# Design review of an antibody Fv against a Peptoclostridium DUF192 protein

The target was a DUF192 domain-containing protein from Peptoclostridium: MKIKVAGEELILFSRARLANSFFKRFRGLMGIKGLPEGECLVITPCSSIHTFFMKFAIDAAFVDKDMRVLKIVKELRPGNTVMPVKGAYSVIEADSRFSPMKGLNVGDMLKLIDE

The starting Fv, numbered sequentially along each chain, was: VH: DVQLQESGPSLVKPSQTLSLTCSVTGDVDIIYGLSWIRKFPGNRLEYMGFVTFNGLKYYNPSLKSRISITRDTSKNQYYLDLNSVTTEDTATYYCANIFPEYWGQGTLVTVSA VL: DIVLTQSPATLSVTPGNSVSLSCRASQSVDDDLHWYQQKSHESPRLLIKYASESASGIPSRFSGSGSGTDFTLSINSVETEDFGMYFCQQDYTPSITFGGGTKLEIK

The predicted pose of the binder on its target:
Amino acid sequence: MKIKVAGEELILFSRARLANSFFKRFRGLMGIKGLPEGECLVITPCSSIHTFFMKFAIDAAFVDKDMRVLKIVKELRPGNTVMPVKGAYSVIEADSRFSPMKGLNVGDMLKLIDE
Amino acid sequence: DVQLQESGPSLVKPSQTLSLTCSVTGDVDIIYGLSWIRKFPGNRLEYMGFVTFNGLKYYNPSLKSRISITRDTSKNQYYLDLNSVTTEDTATYYCANIFPEYWGQGTLVTVSA
Amino acid sequence: DIVLTQSPATLSVTPGNSVSLSCRASQSVDDDLHWYQQKSHESPRLLIKYASESASGIPSRFSGSGSGTDFTLSINSVETEDFGMYFCQQDYTPSITFGGGTKLEIK
């Protein structure tokens, strides 16, 4: 799967992995050393996160069911939490070292491309 | 490297409580929780339940009134209690991590008068 | 609970031949389907995770395919060490279940 900003040609994430089951959501990114450039994890349903057992800092975008960005947290270091975000349905997590989220704004519409 | 080892009685009488311990050694930081699984005579596997590092628990509905899974993080030990056992609880009992990737050797428990 | 039906129950094969083992789920489990091998007197060994991903240290002759409800474990050029029980397992929900198993035996 890929993610782009709606109405734009540029791909934000070229490899989006979906965590949509209990154990995939529970696992998240715990224990791994990082994610490659262009890769993210989409956790759904999800409205809050923690970074316990994480080995690297993440950027996280909270989106609603229509993929509208509600909140962006940048450089979230291991051992932290983000309180539930009202209206969030999914969270997009990426490695802060390679994250394209610095150009992303609250209110942006994202599009999931299934190919 | 992580190692899991089951311990406890090999014989339990009907109506008693079966109690097992899983001891975790080695790289314990890669264990995010622990599962108990049993294998009956005839090679049928049954998932019994789990406990996570943060205390979230799940019990198989078929065992829910009889099962308890607990942990002692200071000892890196996890416990299985199964109440009111019958001969149908005779099985090989395994502990495994929650994704079950690392398994103990298993311990045969026979329930017999 | 999600029922996993494995077929055949027993599969007799001459070493060197290839086989396929089937696992069918009673409802979609997406790719949350895993395969284990269990030889006599041993603990289960994870072979394939997430339908098609090889676990660490697993020989390349083992491969998995499928998604949703229909899954296959393939063993190319079966070796004598491969005989034993094979189980599928789903963890799409916390109500984890195993299939009834396929016994792979020498013909």
């Amino acid at each position: 799967m890929k993610i782009k900003v709606a109405g734009e040609e540029l791909i934000l994430f070229s490899r989006a992995r979906l965590a949509n089951s209990f154990f995939k959501r529970f696992r998240g990114l715990m224990g791994i050393k990082g994610l490659p450039e262009g890769e993210c994890l989409v956790i759904t349903p999800c409205s809050s996160i923690h970074t316990f057992f994480m080995k690297f800092a993440i950027d996280a975008a909270f989106v609603d069911k229509d993929m509208r960005v509600l909140k962006i947290v940048k450089e979230l270091r291991p051992g932290n939490t983000v309180m539930p975000v009202k209206g969030a349905y999914s969270v997009i997590e990426a490695d802060s070292r390679f994250s394209p989220m610095k150009g992303l704004n609250v209110g942006d519409m994202l599009k999931l491309i299934d190919e | 490297d992580v190692q899991l080892q089951e311990s406890g009685p090999s014989l339990v009488k009907p109506s008693q409580t079966l109690s097992l311990t899983c001891s975790v050694t080695g790289d314990v930081d890669i264990i995010y929780g622990l599962s108990w699984i049993r294998k009956f005579p005839g090679n049928r596997l049954e998932y019994m339940g789990f406990v996570t590092f943060n205390g979230l628990k799940y019990y198989n509905p078929s065992l829910k009134s009889r099962i308890s899974i607990t942990r002692d993080t200071s000892k890196n030990q996890y416990y299985l209690d199964l109440n009111s056992v019958t001969t149908e609880d005779t099985a090989t009992y395994y502990c495994a991590n929650i994704f079950p990737e690392y398994w103990g050797q298993g311990t045969l428990v026979t329930v017999s008068a | 609970d999600i029922v996993l039906t494995q077929s055949p129950a027993t599969l007799s094969v001459t070493p060197g031949n290839s086989v396929s083992l089937s696992c069918r789920a009673s409802q979609s489990v997406d790719d949350d389907l895993h395969w284990y091998q269990q030889k006599s007197h041993e603990s289960p060994r994870l072979l394939i995770k997430y339908a098609s991903e090889s676990a660490s240290g697993i020989p390349s002759r083992f491969s998995g395919s499928g998604s949703g409800t229909d899954f296959t474990l393939s063993i190319n050029s079966v070796e004598t060490e491969d005989f034993g029980m094979y189980f599928c397992q789903q963890d799409y929900t916390p109500s984890i279940t195993f299939g009834g198993g396929t016994k792979l035996e020498i013909k």

All structures and binding effects described here were computed, not measured.

Variant 1. Heavy F53W changed a CDR-H2 residue that rested on target F26 and F53. Its predicted affinity exceeded that of the starting design, making it the current lead. The tryptophan kept both contacts and reached target H50 and F52, probably because its larger ring covered more of this aromatic patch.

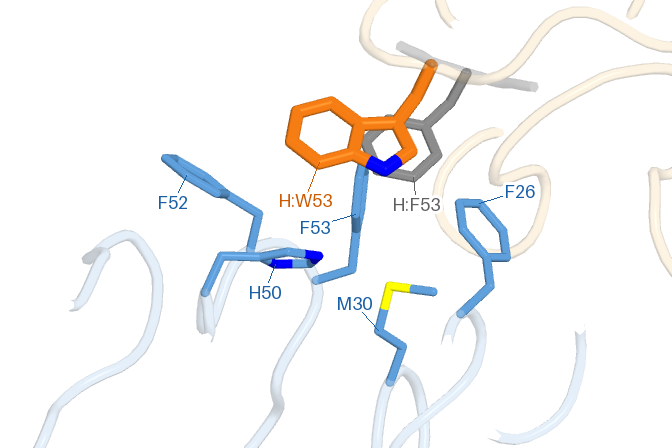
Heavy F53W, old side chain in gray and new in orange, with target F26, M30, H50, F52 and F53 in blue. Here and below, any dashes link polar atoms that lie close in one sampled model; only those that persist from model to model count as bonds in the text.

Variant 2. Heavy L56F + F99I replaced a leucine on target F22 and a CDR-H3 ring on target F23, F26 and R27. The variant lost much predicted affinity and was dropped. Heavy F56 only grazed F22, and heavy I99 no longer reached F26. Either loss of nonpolar packing could have been responsible.

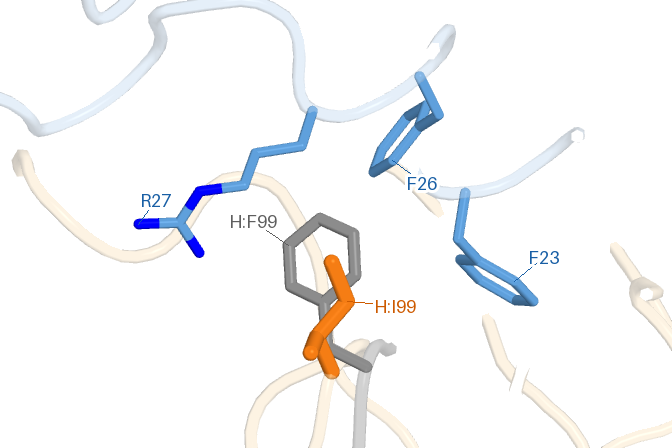
Heavy F99I with target F23, F26 and R27.

Variant 3. Light Y92R + P94E + I96P altered CDR-L3 residues lying against target S21, F22 and F23, respectively. It came out better than the current lead in predicted binding and replaced it. All three contacts survived, and light R92 hydrogen-bonded to target N20 while light D30 stopped doing so. That exchange did not clearly explain the gain, and no single swap could be credited.

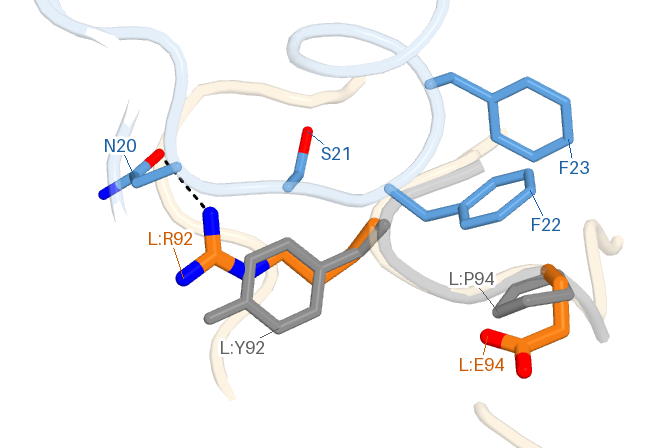
Light Y92R and P94E with target N20, S21, F22 and F23.

Variant 4. Heavy I30T + light D91I changed a CDR-H1 residue with no lasting target contact and an aspartate against target F23. The variant was predicted to bind more tightly and became the current lead. Heavy T30 made no steady contact either, and light I91 just brushed target S21 and F23. Light D30 regained its bond to target N20, and light R92 formed a backbone hydrogen bond with target F22, which heavy L56 left. Removing a charge beside a nonpolar ring may have helped, though neither swap was tested alone.

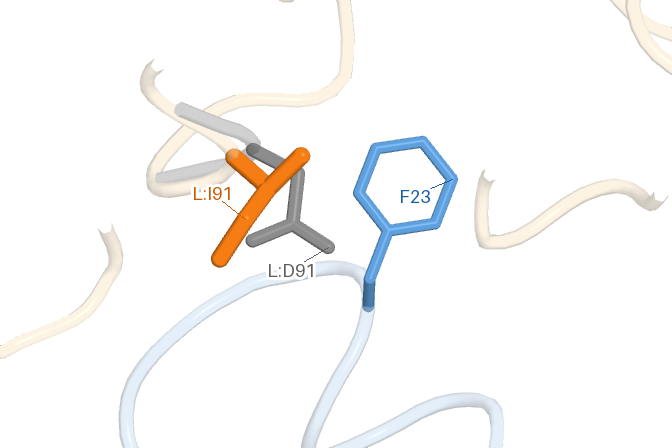
Light D91I with target F23.

Variant 5. Heavy I98V shortened a CDR-H3 side chain that sat against target F26. Its predicted effect on binding was negligible, so the current lead stayed. Valine still met F26, suggesting that the extra carbon of isoleucine contributed little.

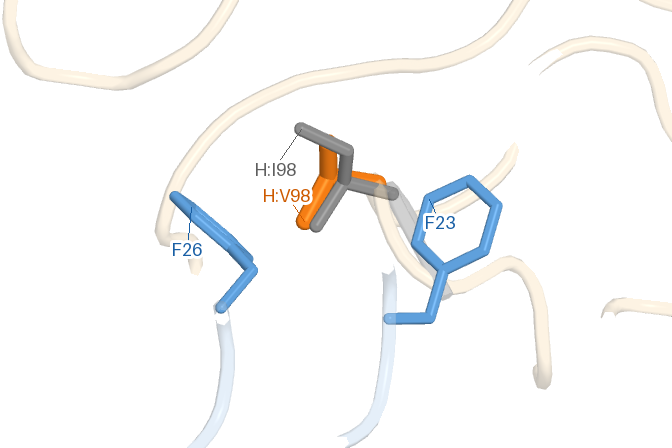
Heavy I98V with target F23 and F26.

Variant 6. Heavy T52S + light D31N changed a threonine on target F26 and an aspartate salt-bridged to target K24. Predicted affinity stayed about level with the current lead, and the swaps were not kept. Serine still touched F26 and asparagine hydrogen-bonded to K24, while light D30 lost target N20. A neutral polar partner at light 31 seemed adequate for the lysine, at least in this pairing.

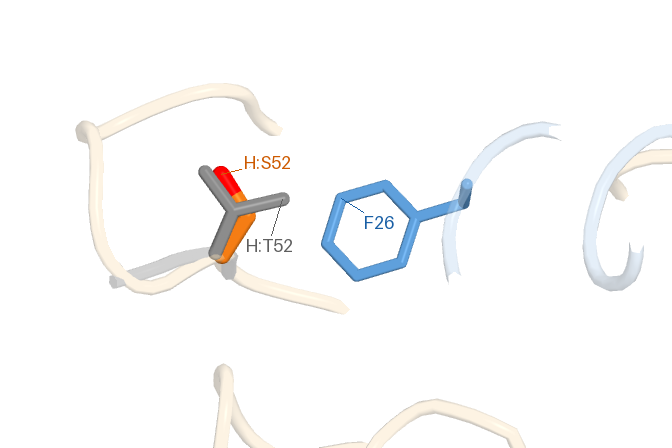
Heavy T52S with target F26.

Variant 7. Heavy I98V + light P96S replaced residues touching target F26 and F23, respectively. The predicted affinity roughly equaled that of the current lead, which was retained. Valine held F26, but serine made no steady contact. Heavy W53 picked up target H50 and heavy L56 returned to target F22, so the proline's contact was either minor or offset elsewhere.

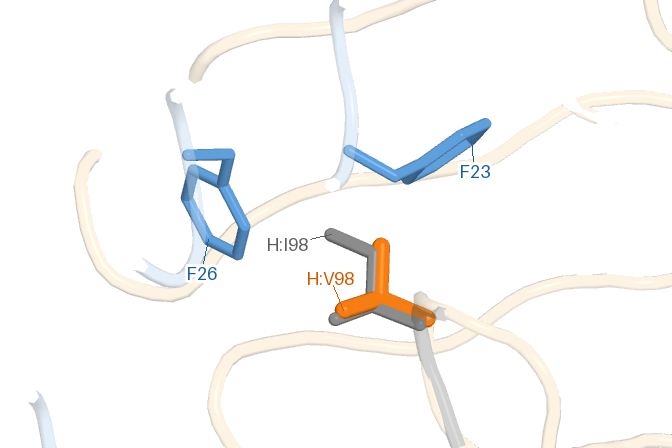
Heavy I98V with target F23 and F26.

Variant 8. Heavy F50T + light D32E replaced a CDR-H2 ring against target F22 and F23, and an aspartate that hydrogen-bonded to target S21 and salt-bridged to target K24. The variant lost a great deal of predicted affinity and was set aside. Threonine had no steady hold on either ring. Glutamate kept the S21 bond but merely lay against K24, and a salt bridge from heavy E101 to target R27 also disappeared. Lost aromatic packing was a plausible cause, confounded by the lost charge pairs.

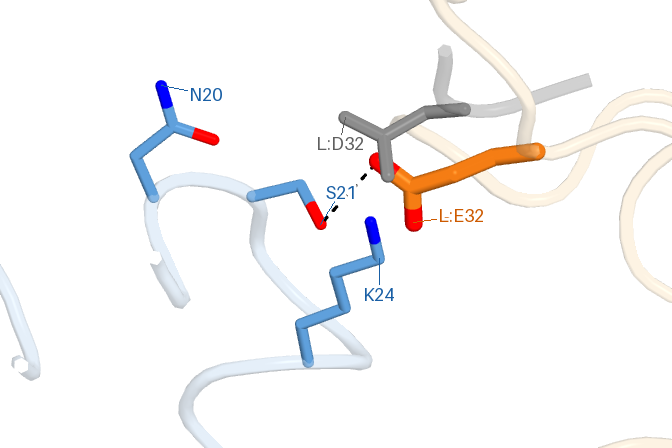
Light D32E with target N20, S21 and K24.

Variant 9. Heavy P100G + E101W changed a CDR-H3 proline without steady target contact and the glutamate paired with target R27. Against the current lead, predicted binding was better, and both swaps were carried forward. Tryptophan lay against R27, an arrangement that can offer cation–π attraction, while glycine made no steady contact but may have let the loop adjust. Heavy D29, W53 and L56 picked up target F53, H50 and F22, respectively. Heavy F99 left target F23, and the hydrogen bonds from light D30 and R92 lapsed. The gain belonged to the pair.

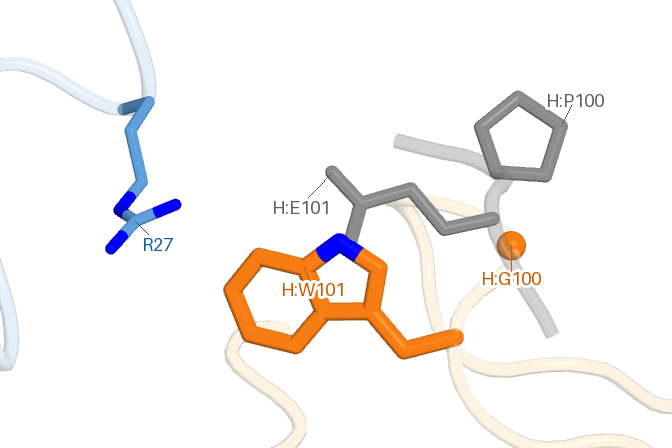
Heavy E101W and P100G with target R27.

Variant 10. Heavy F99Y + heavy W101Q + light P96A changed the residues against target F26 and R27, R27 alone, and F23, respectively. The variant was predicted to bind far more loosely and was not kept. Tyrosine added hydrogen bonds to the target backbone at F23 and R27, and alanine still touched F23. Glutamine lost hold of R27, however, and heavy I98 left F26. Reduced packing may have contributed, but this variant could not separate the swaps.

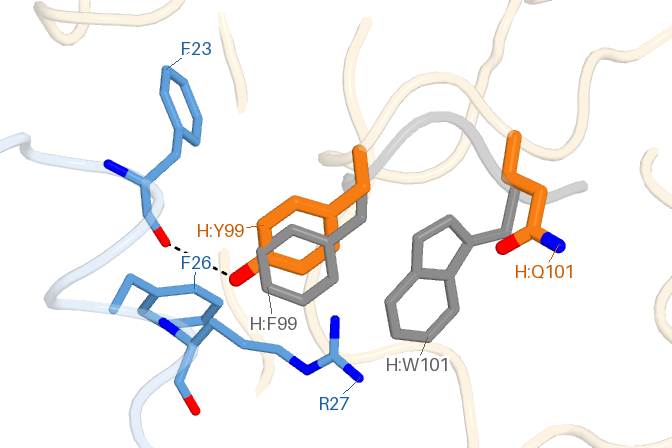
Heavy F99Y and W101Q with target F23, F26 and R27.

Variant 11. Heavy F50N + light Y50F replaced the ring on target F22 and F23 and a CDR-L2 tyrosine against target K24. The predicted effect on binding was strongly unfavorable, leaving the current lead in place. Asparagine only skimmed F23. Light F50 touched K24 and target R27, while heavy W101 lost R27 and heavy L56 lost F22. As in variant 8, a small polar residue at heavy 50 probably left the target's rings poorly covered.

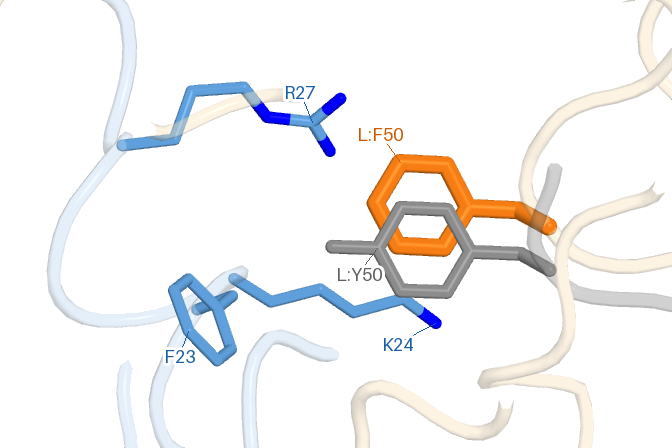
Light Y50F with target F23, K24 and R27.

Variant 12. Light D32R reversed the charge of a CDR-L1 residue that hydrogen-bonded to target S21. Predicted affinity fell sharply relative to the current lead, and the swap was dropped. The variant could not be placed reliably on the target, so its contacts were unknown. A long, positive side chain near target K24 might have caused repulsion or crowding.

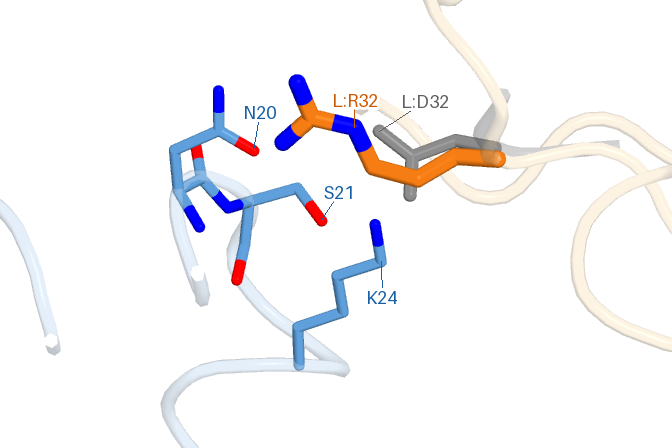
Light D32R laid onto the earlier design's pose, with target N20, S21 and K24.

Variant 13. Heavy F99Y, this time alone, added a hydroxyl to the ring against target F26 and R27. Its predicted affinity trailed the current lead by a wide margin, and phenylalanine stayed. Tyrosine touched target F23, F26 and R27 and again hydrogen-bonded to the backbone. Heavy Y32 lost F26 and bonded to the backbone of target G31. Burying the hydroxyl or disturbing nearby packing may have cost more than the new bonds returned. This swap could by itself have accounted for variant 10.

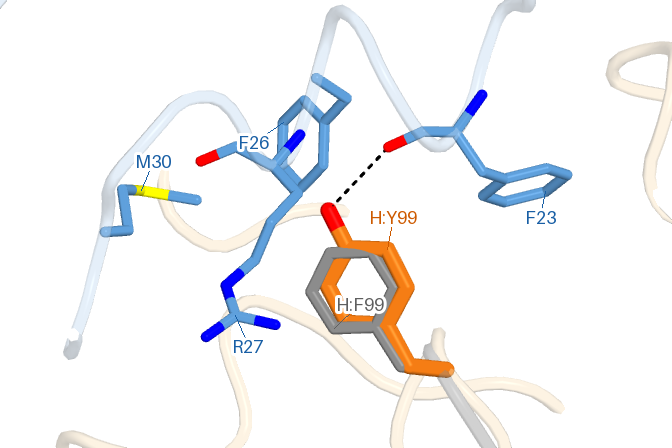
Heavy F99Y with target F23, F26, R27 and M30.

Variant 14. Heavy W53L + light R92L + light P96V replaced the tryptophan spanning target F26, H50, F52 and F53, an arginine loosely touching target N20, S21 and F22, and the proline on target F23. The variant lost much predicted affinity and was discarded. Heavy L53 retained only target F53, light L92 made glancing contacts, and light V96 kept F23. Reduced coverage of the aromatic patch was the likeliest cause, though it was not isolated.

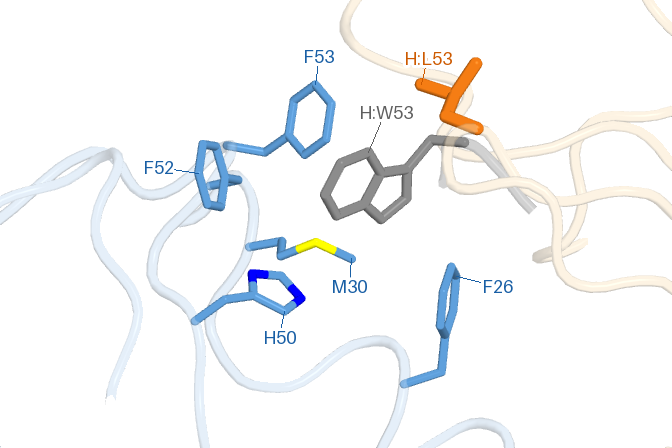
Heavy W53L with target F26, M30, H50, F52 and F53.

Variant 15. Heavy W53Y + light E94P changed the same tryptophan and restored the original proline in place of the glutamate on target F22. Predicted binding was far worse than for the current lead, and neither swap was kept. Proline still touched F22. Tyrosine met target F26 and F53 and hydrogen-bonded to target H50, but missed target F52, and heavy Y32 left F26. Together with variants 1 and 14, this suggested that the breadth of tryptophan mattered.

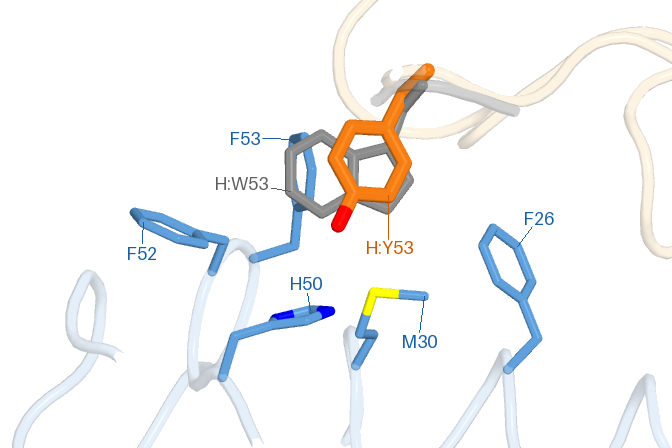
Heavy W53Y with target F26, M30, H50, F52 and F53.

Variant 16. Heavy F50Y + light Y50F added a hydroxyl to the ring on target F22 and F23 and removed one from the ring on target K24. The variant was predicted to bind more loosely, and the current lead stood. Both rings kept their partners, although heavy Y32 lost target F26, so the contacts explained little. The loss was smaller than in variant 11, which shared light Y50F, suggesting that a ring suited heavy 50 better than asparagine did.

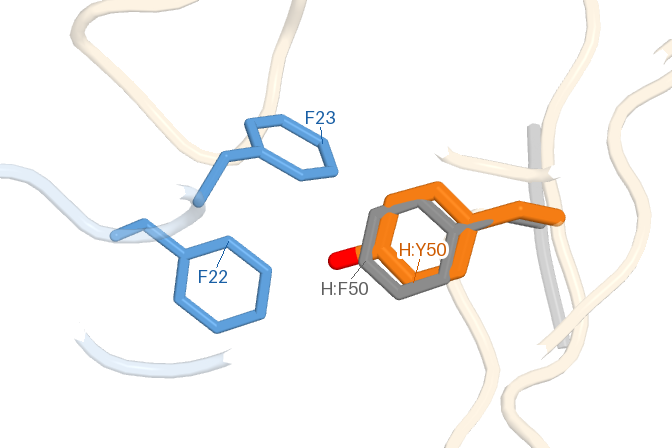
Heavy F50Y with target F22 and F23.

The best design overall was variant 9, carrying heavy I30T + F53W + P100G + E101W and light D91I + Y92R + P94E + I96P. It had a confidently modelled interface and far better predicted binding than the start.

Its sequence was: VH: DVQLQESGPSLVKPSQTLSLTCSVTGDVDTIYGLSWIRKFPGNRLEYMGFVTWNGLKYYNPSLKSRISITRDTSKNQYYLDLNSVTTEDTATYYCANIFGWYWGQGTLVTVSA VL: DIVLTQSPATLSVTPGNSVSLSCRASQSVDDDLHWYQQKSHESPRLLIKYASESASGIPSRFSGSGSGTDFTLSINSVETEDFGMYFCQQIRTESPTFGGGTKLEIK

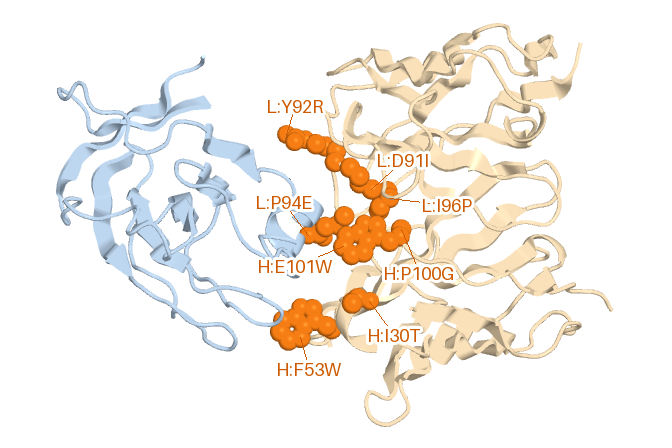
The final complex, with the target in pale blue, the binder in pale orange and side chains that differ from the start as orange spheres.

The predictions favored broad, mostly aromatic packing over the target's helical F22, F23 and F26 and the nearby loop residues H50, F52 and F53. Heavy Y32, F50, W53 and F99 carried much of this, with the clearest single-swap evidence for tryptophan at heavy 53 and for phenylalanine over tyrosine at heavy 99. Heavy W101 against target R27, together with G100, was preferred to the original glutamate and proline. On the polar side, light D32 held target S21, and light 31 offered target K24 an acidic or neutral hydrogen-bonding partner. Heavy 52 and 98 and light 96 tolerated the smaller residues tried in variants 5 to 7. The predictions argued against arginine at light 32 and an added hydroxyl at heavy 99, and, from combined swaps only, against giving up phenylalanine at heavy 50 or shrinking heavy 53 to leucine or tyrosine.